Researcher: A tryptophan lies in the sheet of our target, a DUF6879 domain-containing protein from Pseudonocardiaceae, with an 85-residue minibinder laid across it.

The target sequence is MIRATTAEGKRFERVRVVNVPPSDYTRFGLWSSRWTVGAGEDIRYLARNRAVEQGLPSHDYWLFDSRKLVLMHFDDADDRLVEIEVIENDPEQIILHNYWRDAARHHALRREDFAAEHSIRGV

The starting binder is GRYRIPIDELIESENPPGFEDLFGGNPYREMRRWRRRNDGSDDPFLDDVRRALYQDFILLRYLVPDELSDDDDDIFALDNFPARR

Predicted starting complex, target first:
């Protein structure tokens, strides 16, 4: 799937905002992302306190071709994804989420650098 | 447009890939070894991992635009959700 998408010439980039010290889920994510990087995903990590300092949002979203915004709506009780919201016709929201993408990517670190900076071992 | 899709409608309409297809090979031995080194329990943790990977699969499958393709198209995701796991 990721490899098929990047083989078609599309770039797939991700910033993952995580707590430090990391949960086991986050440690596994750091460890396993070496395989998604090998498939062509540009995944980077950002400490949550840094994300908050930079004014990044606390919601999850996808942005396709800088113009198709997809918001992820989770259930507050069980953290399960309930629905997605597709937005293509709201210029202010599109501009804002493009800005957030650029800011998130500017501050985020590749997995190896993130682990080194925060002394995370075994990943 | 602007519209909402319940995720269950997308999940029920698709056959998800196997977990090993997402990792490209047989990572189960290494993943179980990793779990044992860290706390020894794997069932609820692995279910969370499968669900997260399946969500990525669904979004990539259904929401990548039909486009006149060129090499400059991009996909970006911001994840905050791991904080709760």
């Amino acid at each position: 799937m990721i490899r098929a998408t990047t083989a078609e010439g599309k770039r797939f980039e991700r910033v993952r905002v995580v707590n430090v010290p990391p949960s086991d889920y986050t440690r596994f994510g750091l460890w396993s992302s070496r395989w998604t990087v090998g498939a062509g995903e540009d995944i980077r990590y950002l400490a949550r306190n840094r994300a908050v300092e930079q004014g990044l949002p606390s919601h999850d979203y996808w942005l396709f071709d800088s113009r198709k915004l997809v918001l992820m709506h989770f259930d507050d009780a069980d953290d399960r994804l309930v629905e997605i919201e597709v937005i293509e016709n709201d210029p202010e929201q599109i501009i804002l989420h493009n800005y957030w993408r650029d800011a998130a990517r500017h501050h985020a670190l590749r997995r190896e650098d993130f682990a080194a900076e925060h002394s995370i071992r075994g990943v | 447009g602007r519209y909402r899709i319940p995720i269950d409608e997308l999940i029920e309409s698709e056959n998800p890939p196997g977990f090993e297809d997402l990792f490209g090979g047989n990572p189960y031995r290494e993943m179980r070894r990793w779990r044992r080194r860290n706390d020894g329990s794997d069932d609820p943790f692995l279910d969370d991992v499968r669900r997260a990977l399946y969500q990525d699969f669904i979004l990539l499958r259904y929401l990548v635009p039909d486009e006149l393709s060129d090499d400059d198209d991009d996909i970006f995701a911001l994840d905050n959700f791991p904080a709760r796991r």

Modeller: That is the target's Trp62. Every structure and outcome we discuss is computed, not measured. Mutations are always in the binder, and the partners they touch are the target's.

Researcher: Take Gly1Met, Glu30Lys, Arg51Lys and Leu63Ser. Gly1 hydrogen-bonds to Glu88, Glu30 touches Trp31, Arg51 meets Arg80, and Leu63 rests on Phe64, Val70 and Ile84.

Modeller: A large predicted loss, with no reliable placement of the binder. Serine may leave that nonpolar patch uncovered, though any of the mutations could contribute.

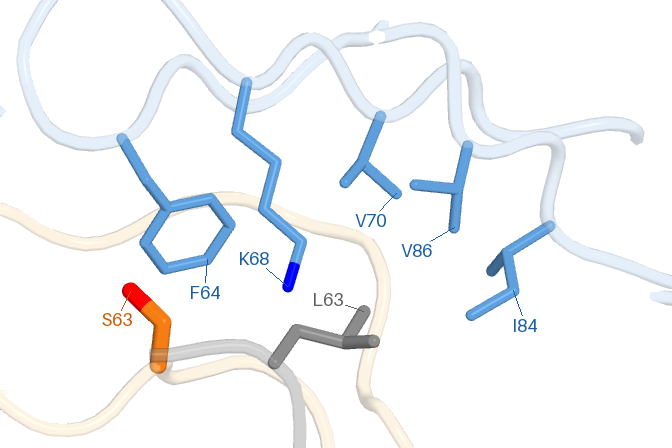
Leu63Ser overlaid on the earlier pose near Phe64, Val70 and Ile84, with the old side chain gray, the new orange and target residues blue. Only one of the repeated predictions is pictured each time, with dashes for its possible hydrogen bonds; the discussion ignores those that don't recur across predictions.

Researcher: What about Arg2Tyr, Phe57Trp and Ala77Ser? Arg2 forms salt bridges with Glu85 and Asp90, Phe57 touches Met1, and Ala77, on the binder's second strand, lies against Arg14 and Trp62.

Modeller: This mutant underperforms badly in silico, and its pose is uncertain. Tyrosine cannot make those salt bridges, which may matter.

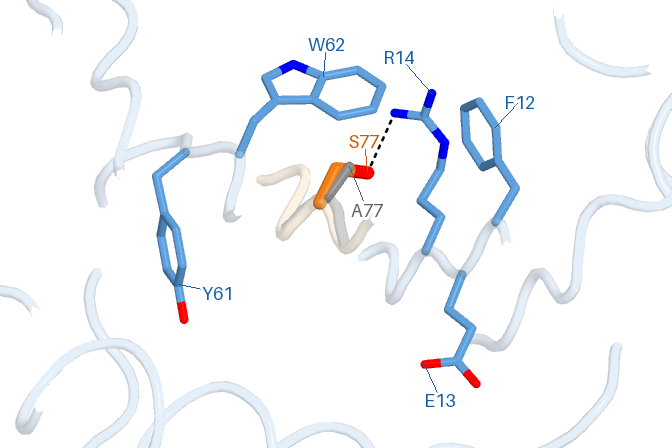
Ala77Ser near the target's Arg14 and Trp62.

Researcher: And Arg4His, Arg51Glu, Phe57Tyr and Phe76Ile? Arg4 pairs with Glu83 and Glu85, while Phe76 spans Glu13, Val15, Tyr61, Leu63, Arg101 and Arg105.

Modeller: They are predicted to diminish binding. Glu51 gains a salt bridge to Arg80, but His4 loses its own and Tyr57 leaves Met1. Ile76 packs against only Leu63 and Arg101, probably filling less of the pocket.

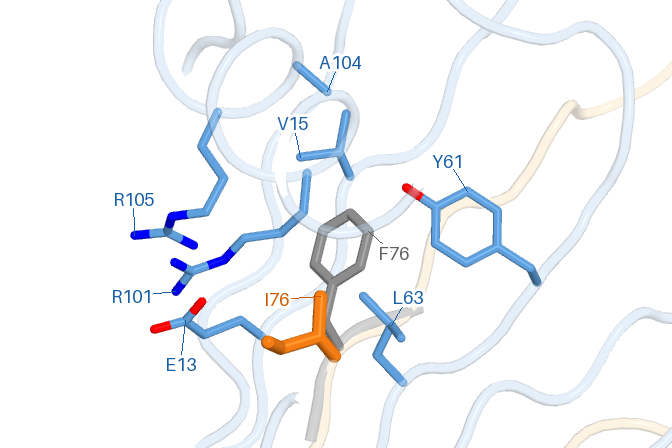
Phe76Ile among the target's Val15, Tyr61, Leu63 and Arg101.

Researcher: Consider Arg35Asn, Asp73Tyr, Phe76Met and Ala77Phe. Arg35 grazes Asp24, and Asp73 sits near the like-charged Asp65.

Modeller: That mutant is less likely to bind, by the model. Tyr73 reaches Lys10, but Met76 packs against only Val15 and Arg101. Phe77 touches more yet loses its backbone bond to Glu13, suggesting that bulk disturbs strand pairing.

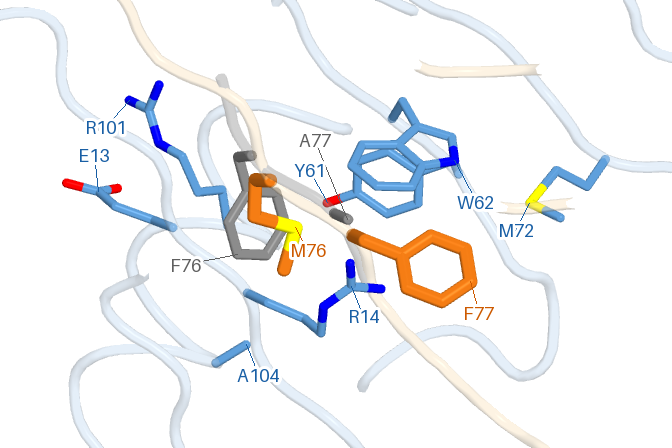
Phe76Met and Ala77Phe near the target's Glu13, Trp62 and Arg101.

Researcher: How do Met31Ile, Pro82Ala and Ala83Ser fare? Met31 contacts Phe28, Pro82 sits on Arg16 and Tyr25, and Ala83 brushes Asn19 and Arg48.

Modeller: Predicted binding is essentially unchanged. Ile31 keeps Phe28, Ala82 shifts to Asp60 and Phe74, and Ser83 bonds to Val17's backbone. These positions may be tolerant, but the start remains the best design so far.

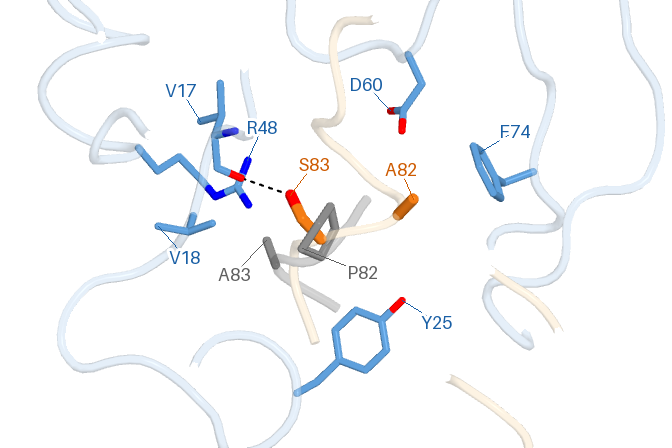
Ala83Ser and Pro82Ala near the target's Val17, Tyr25 and Asp60, with the old binder overlaid on the new pose.

Researcher: Now Arg4Asp, Pro6Arg, Arg37Glu and Asp79Asn. Pro6 and Arg37 contribute little contact, whereas the binder's Asp79 pairs with Arg14 and Arg16.

Modeller: The result is a predicted loss. Asn79 hydrogen-bonds to Arg14 and Asp60 but forfeits the salt bridges, and Asp4 disengages from the glutamates. Poorer charge matching is a plausible cause.

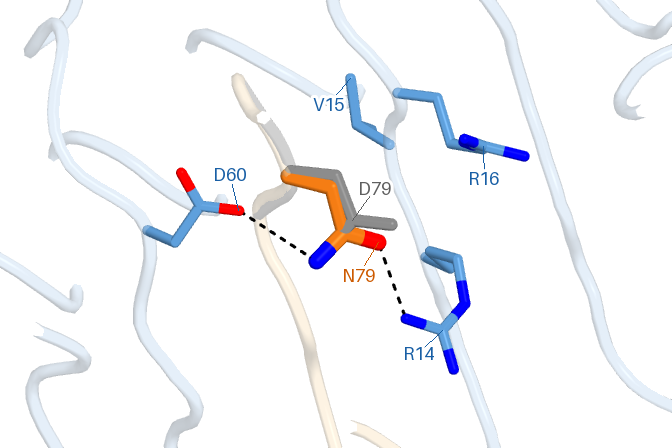
Asp79Asn beside the target's Arg14, Arg16 and Asp60.

Researcher: What of Trp34Phe, Asp56Phe, Asp70Gly and Leu78Phe? Trp34 covers Arg27, Phe28 and Trp31; Asp56 pairs with Arg14; Asp70 has no stable partner; Leu78 touches Val15, Pro57 and Tyr61.

Modeller: The combination underperforms in silico. Phe34 keeps its partners and Phe78 adds Val17, Leu56 and Ala104. The salt bridge lost at position 56 may outweigh that extra packing.

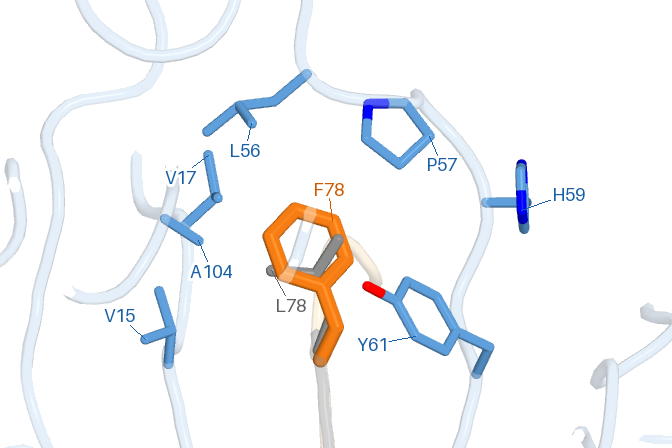
Leu78Phe among the target's Val15, Val17, Pro57 and Tyr61.

Researcher: Try Asp48His, Leu63Ile, Ala77Leu and Ala83Leu. Asp48 leans on Tyr25, and Leu63 covers the Phe64 patch.

Modeller: By the model, binding becomes less likely. His48 and Leu77 keep the old contacts, while Leu83 finds no lasting partner. Ile63 retains only Ile84, so shape seems to matter there as well as hydrophobicity.

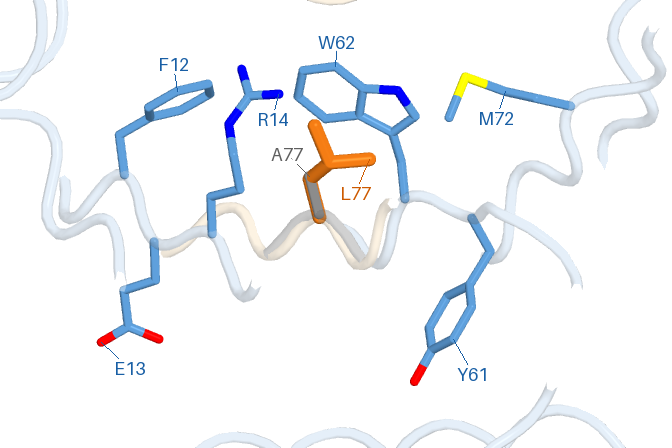
Ala77Leu beside the target's Arg14 and Trp62.

Researcher: Suppose Arg51Glu, Asp56Phe and Leu78Phe join Asn80Leu. Asn80's side chain hydrogen-bonds to Arg48 and the backbone of Pro57 and His59.

Modeller: That set is predicted to weaken binding. Phe78 again packs widely, but Glu51 has no partner, Phe56 loses Arg14, and Leu80 cannot make asparagine's side-chain bonds. Greasy contact probably replaces these polar links poorly.

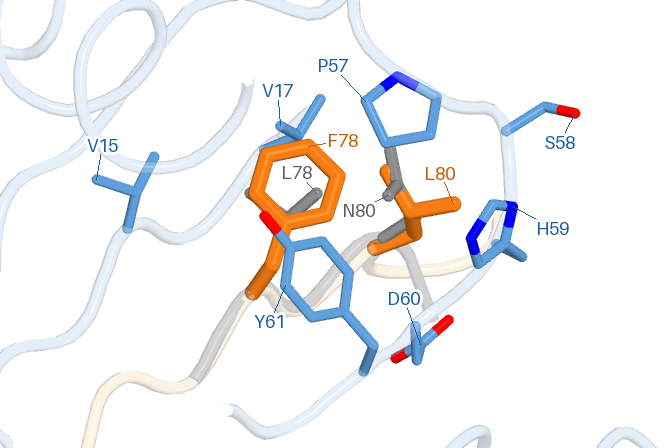
Leu78Phe and Asn80Leu near the target's Pro57, His59 and Tyr61.

Researcher: And Tyr3Trp, Leu63Gln and Leu78Tyr? Tyr3, on the binder's first strand, lies along Val86.

Modeller: Those give a predicted loss. Trp3 adds Glu88, and Tyr78 bonds to Pro57's backbone. Gln63 bonds to Lys68 but abandons Val70 and Ile84, perhaps being too polar for them.

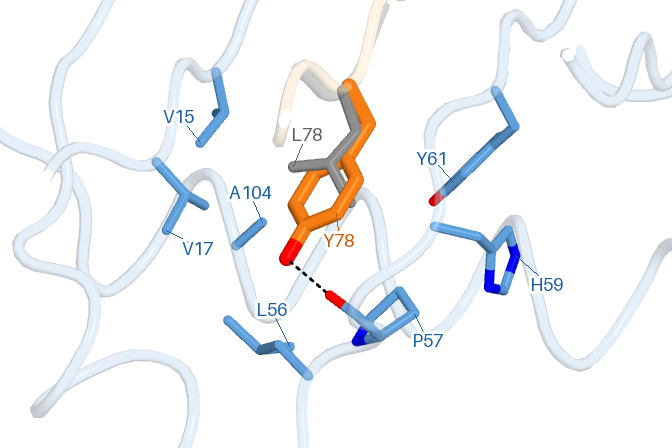
Leu78Tyr near the target's Val15, Pro57 and Tyr61.

Researcher: What about Ile7Phe, Glu30Leu and Pro82Ala? Ile7 touches Leu81 and Val82, Glu30 meets Trp31, and Pro82 rests on Arg16 and Tyr25.

Modeller: This mutant outperforms the start in silico and becomes the best design so far, carrying all three forward. Phe7 keeps Leu81, and Ala82's backbone bonds to Tyr25. Leu30 covers both Trp31 and Trp35, as does the binder's Arg33. Leucine plausibly suits those rings better than glutamate, though its effect is not isolated.

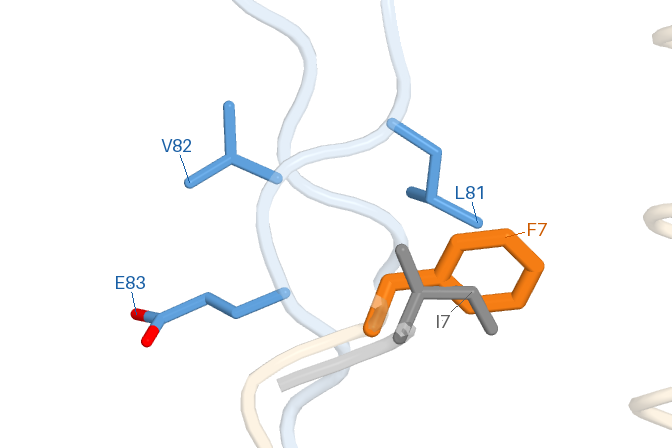
Ile7Phe beside the target's Leu81, Val82 and Glu83.

Researcher: On that design, take Arg4Lys, Asp72Val, Asp73Trp and Phe81Arg. Arg4 pairs with the glutamates, Asp72 grazes Gly9 and Arg11, Asp73 neighbours Asp65, and Phe81 touches Phe74 and Asp79.

Modeller: Together they are predicted to boost binding, and all join the best design so far. Lys4 keeps the Glu83 bridge and Arg81 keeps Phe74. Val72 packs against Phe64, while Trp73 covers Gly9 and Lys10 and pairs its backbone with Arg11. Less repulsion and longer strand pairing may help, although Tyr73 also removed that charge in a losing mutant.

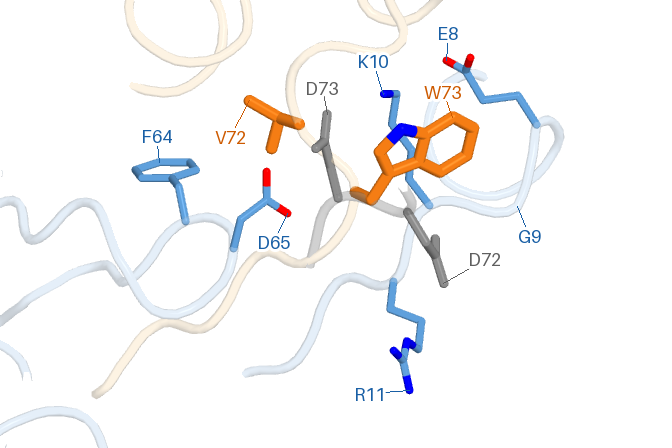
Asp73Trp and Asp72Val near the target's Lys10, Arg11, Phe64 and Asp65.

Researcher: From there, consider Tyr3Phe, Leu60Arg and Asn80Val. Tyr3 lies on Val86, Leu60 on Met1, Phe12 and Trp62, and Asn80 bonds to Pro57 and His59.

Modeller: A predicted loss follows. Phe3 keeps Val86, but Val80 drops the side-chain hydrogen bonds. Arg60 pairs with Glu41 yet brings positive charge near Arg14, probably a poor fit.

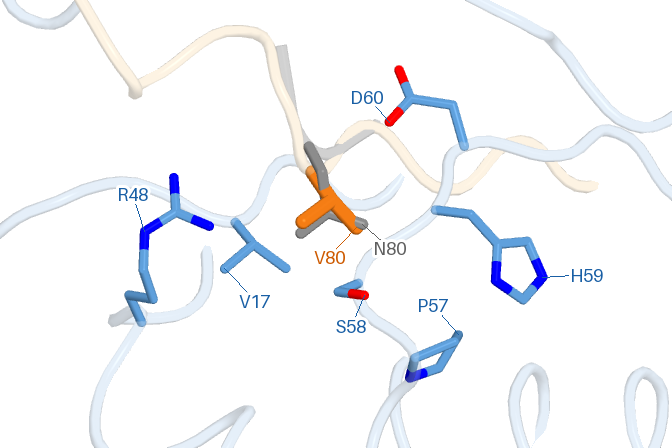
Asn80Val near the target's Pro57, Ser58 and His59.

Researcher: How about Arg51Glu, Leu59Val and Leu68Phe? Arg51 now skims Asp79, Leu59 contacts Met72 and Ile84, and Leu68 has no regular partner.

Modeller: This mutant is far less likely to bind, by the model. Glu51 and Phe68 contribute little, and Val59 trades Ile84 for Trp62. The binder's Phe45 and Leu46 also leave Phe28, so shortening position 59 may unsettle that helix.

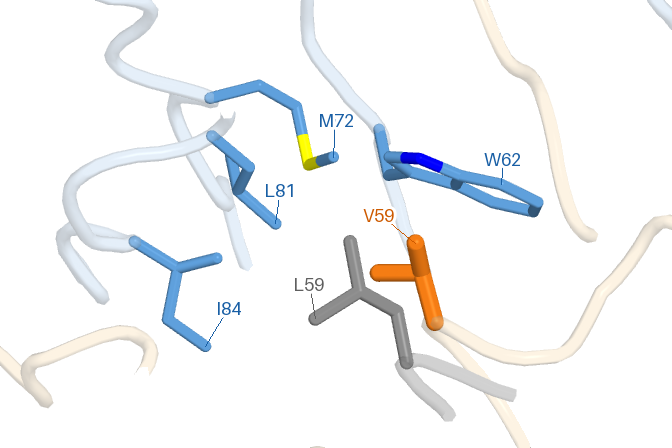
Leu59Val among the target's Trp62, Met72 and Ile84.

Researcher: And Asp48Thr, Leu63Phe and Asp71Asn? Asp48 touches Tyr25, Leu63 now meets Phe64 and Val70, and Asp71 brushes Asp65.

Modeller: It underperforms the best design so far in silico. Thr48 and Asn71 keep their partners, and Phe63 adds Lys68, Ile84 and Val86. The binder's Ala83 and Arg84 lose contacts elsewhere, but the local changes don't explain the result.

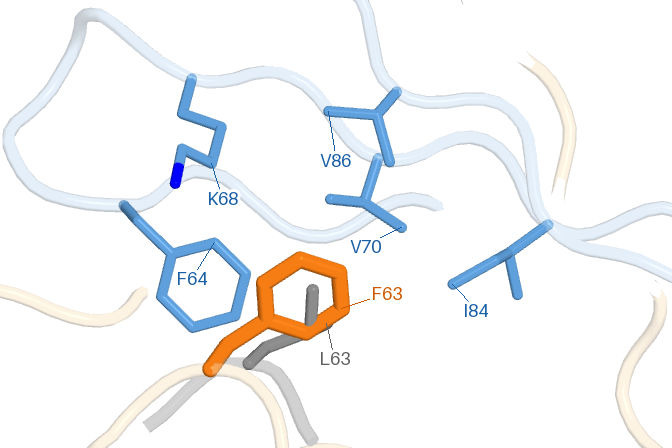
Leu63Phe among the target's Phe64, Val70, Ile84 and Val86.

Researcher: Take Arg51Gln, Leu60Asn and Glu67Arg. Arg51 and Glu67 are peripheral, while Leu60 sits against Met1, Phe12 and Trp62.

Modeller: They are predicted to diminish binding sharply. Gln51 and Arg67 hold nothing, and Asn60 only grazes Trp62 and Met72. Together with Arg60, that suggests this aromatic patch favors a nonpolar partner.

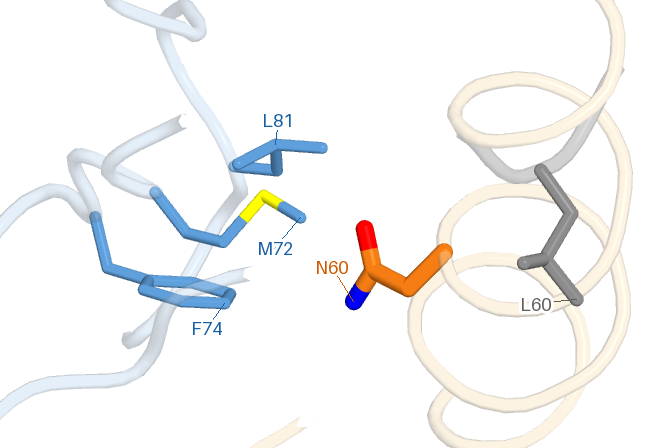
Leu60Asn near the target's Met72, Phe74 and Leu81, with the old binder overlaid on the new pose.

Researcher: What about Ile75Met, Leu78Gln and Arg84Glu? Ile75 contacts Phe12, Trp62 and Phe64; Leu78 touches Val15, Pro57 and Tyr61; Arg84 pairs with Asp60.

Modeller: The predicted loss is large. Met75 misses Trp62, Gln78 exchanges packing on Val15 and Pro57 for hydrogen bonds, and Glu84 gives up the salt bridge for a bond to Asn19. Weaker packing and the reversed charge could both contribute.

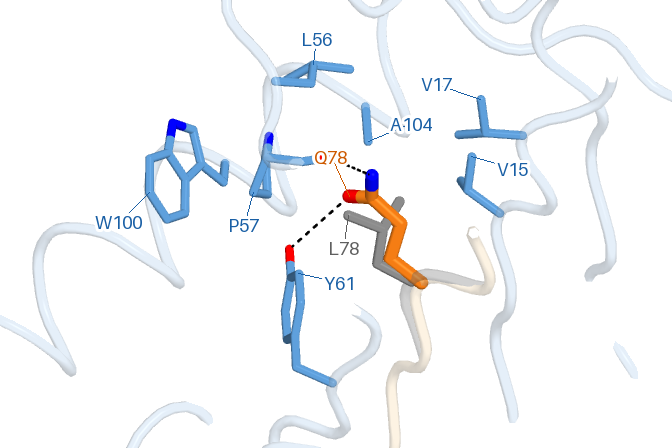
Leu78Gln near the target's Val15, Pro57 and Tyr61.

Researcher: Which design is best overall?

Modeller: The one carrying Arg4Lys, Ile7Phe, Glu30Leu, Asp72Val, Asp73Trp, Phe81Arg and Pro82Ala. It far outperforms the start in silico, with a confidently predicted interface.

Its sequence is GRYKIPFDELIESENPPGFEDLFGGNPYRLMRRWRRRNDGSDDPFLDDVRRALYQDFILLRYLVPDELSDDVWDIFALDNRAARR

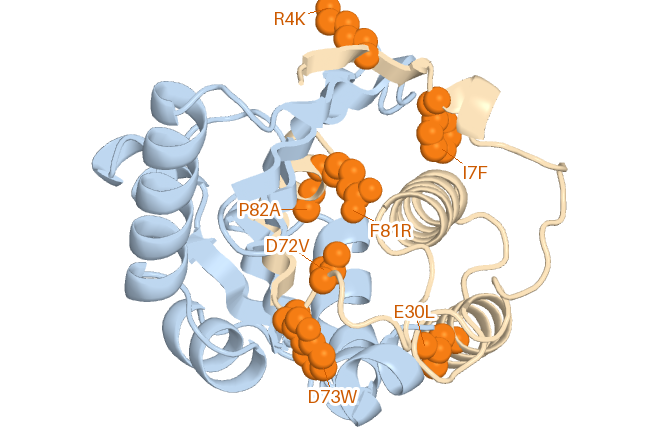
The final complex, with the target pale blue, the binder pale orange and side chains differing from the start as orange spheres.

Researcher: So what does this target want from a binder?

Modeller: Since mutations come in groups, individual preferences are inferences. The predictions favor backbone pairing through both binder strands, with Ile75, Phe76, a small Ala77 and Leu78 along the second. They favor leucines at binder positions 59, 60 and 63 over the target's nonpolar sheet, Leu30 by its Trp31 and Trp35, and Val72 and Trp73 in place of acids near its Asp65.

Among the binder's polar residues, they favor positive charge at 2, 4 and 84, aspartates at 56 and 79 facing the target's Arg14, and Asn80 for hydrogen bonds. Avoid polar replacements for the packing leucines, lost salt bridges, and extra bulk at 63, 77 or 78, where larger side chains appear only in mutants predicted to bind worse.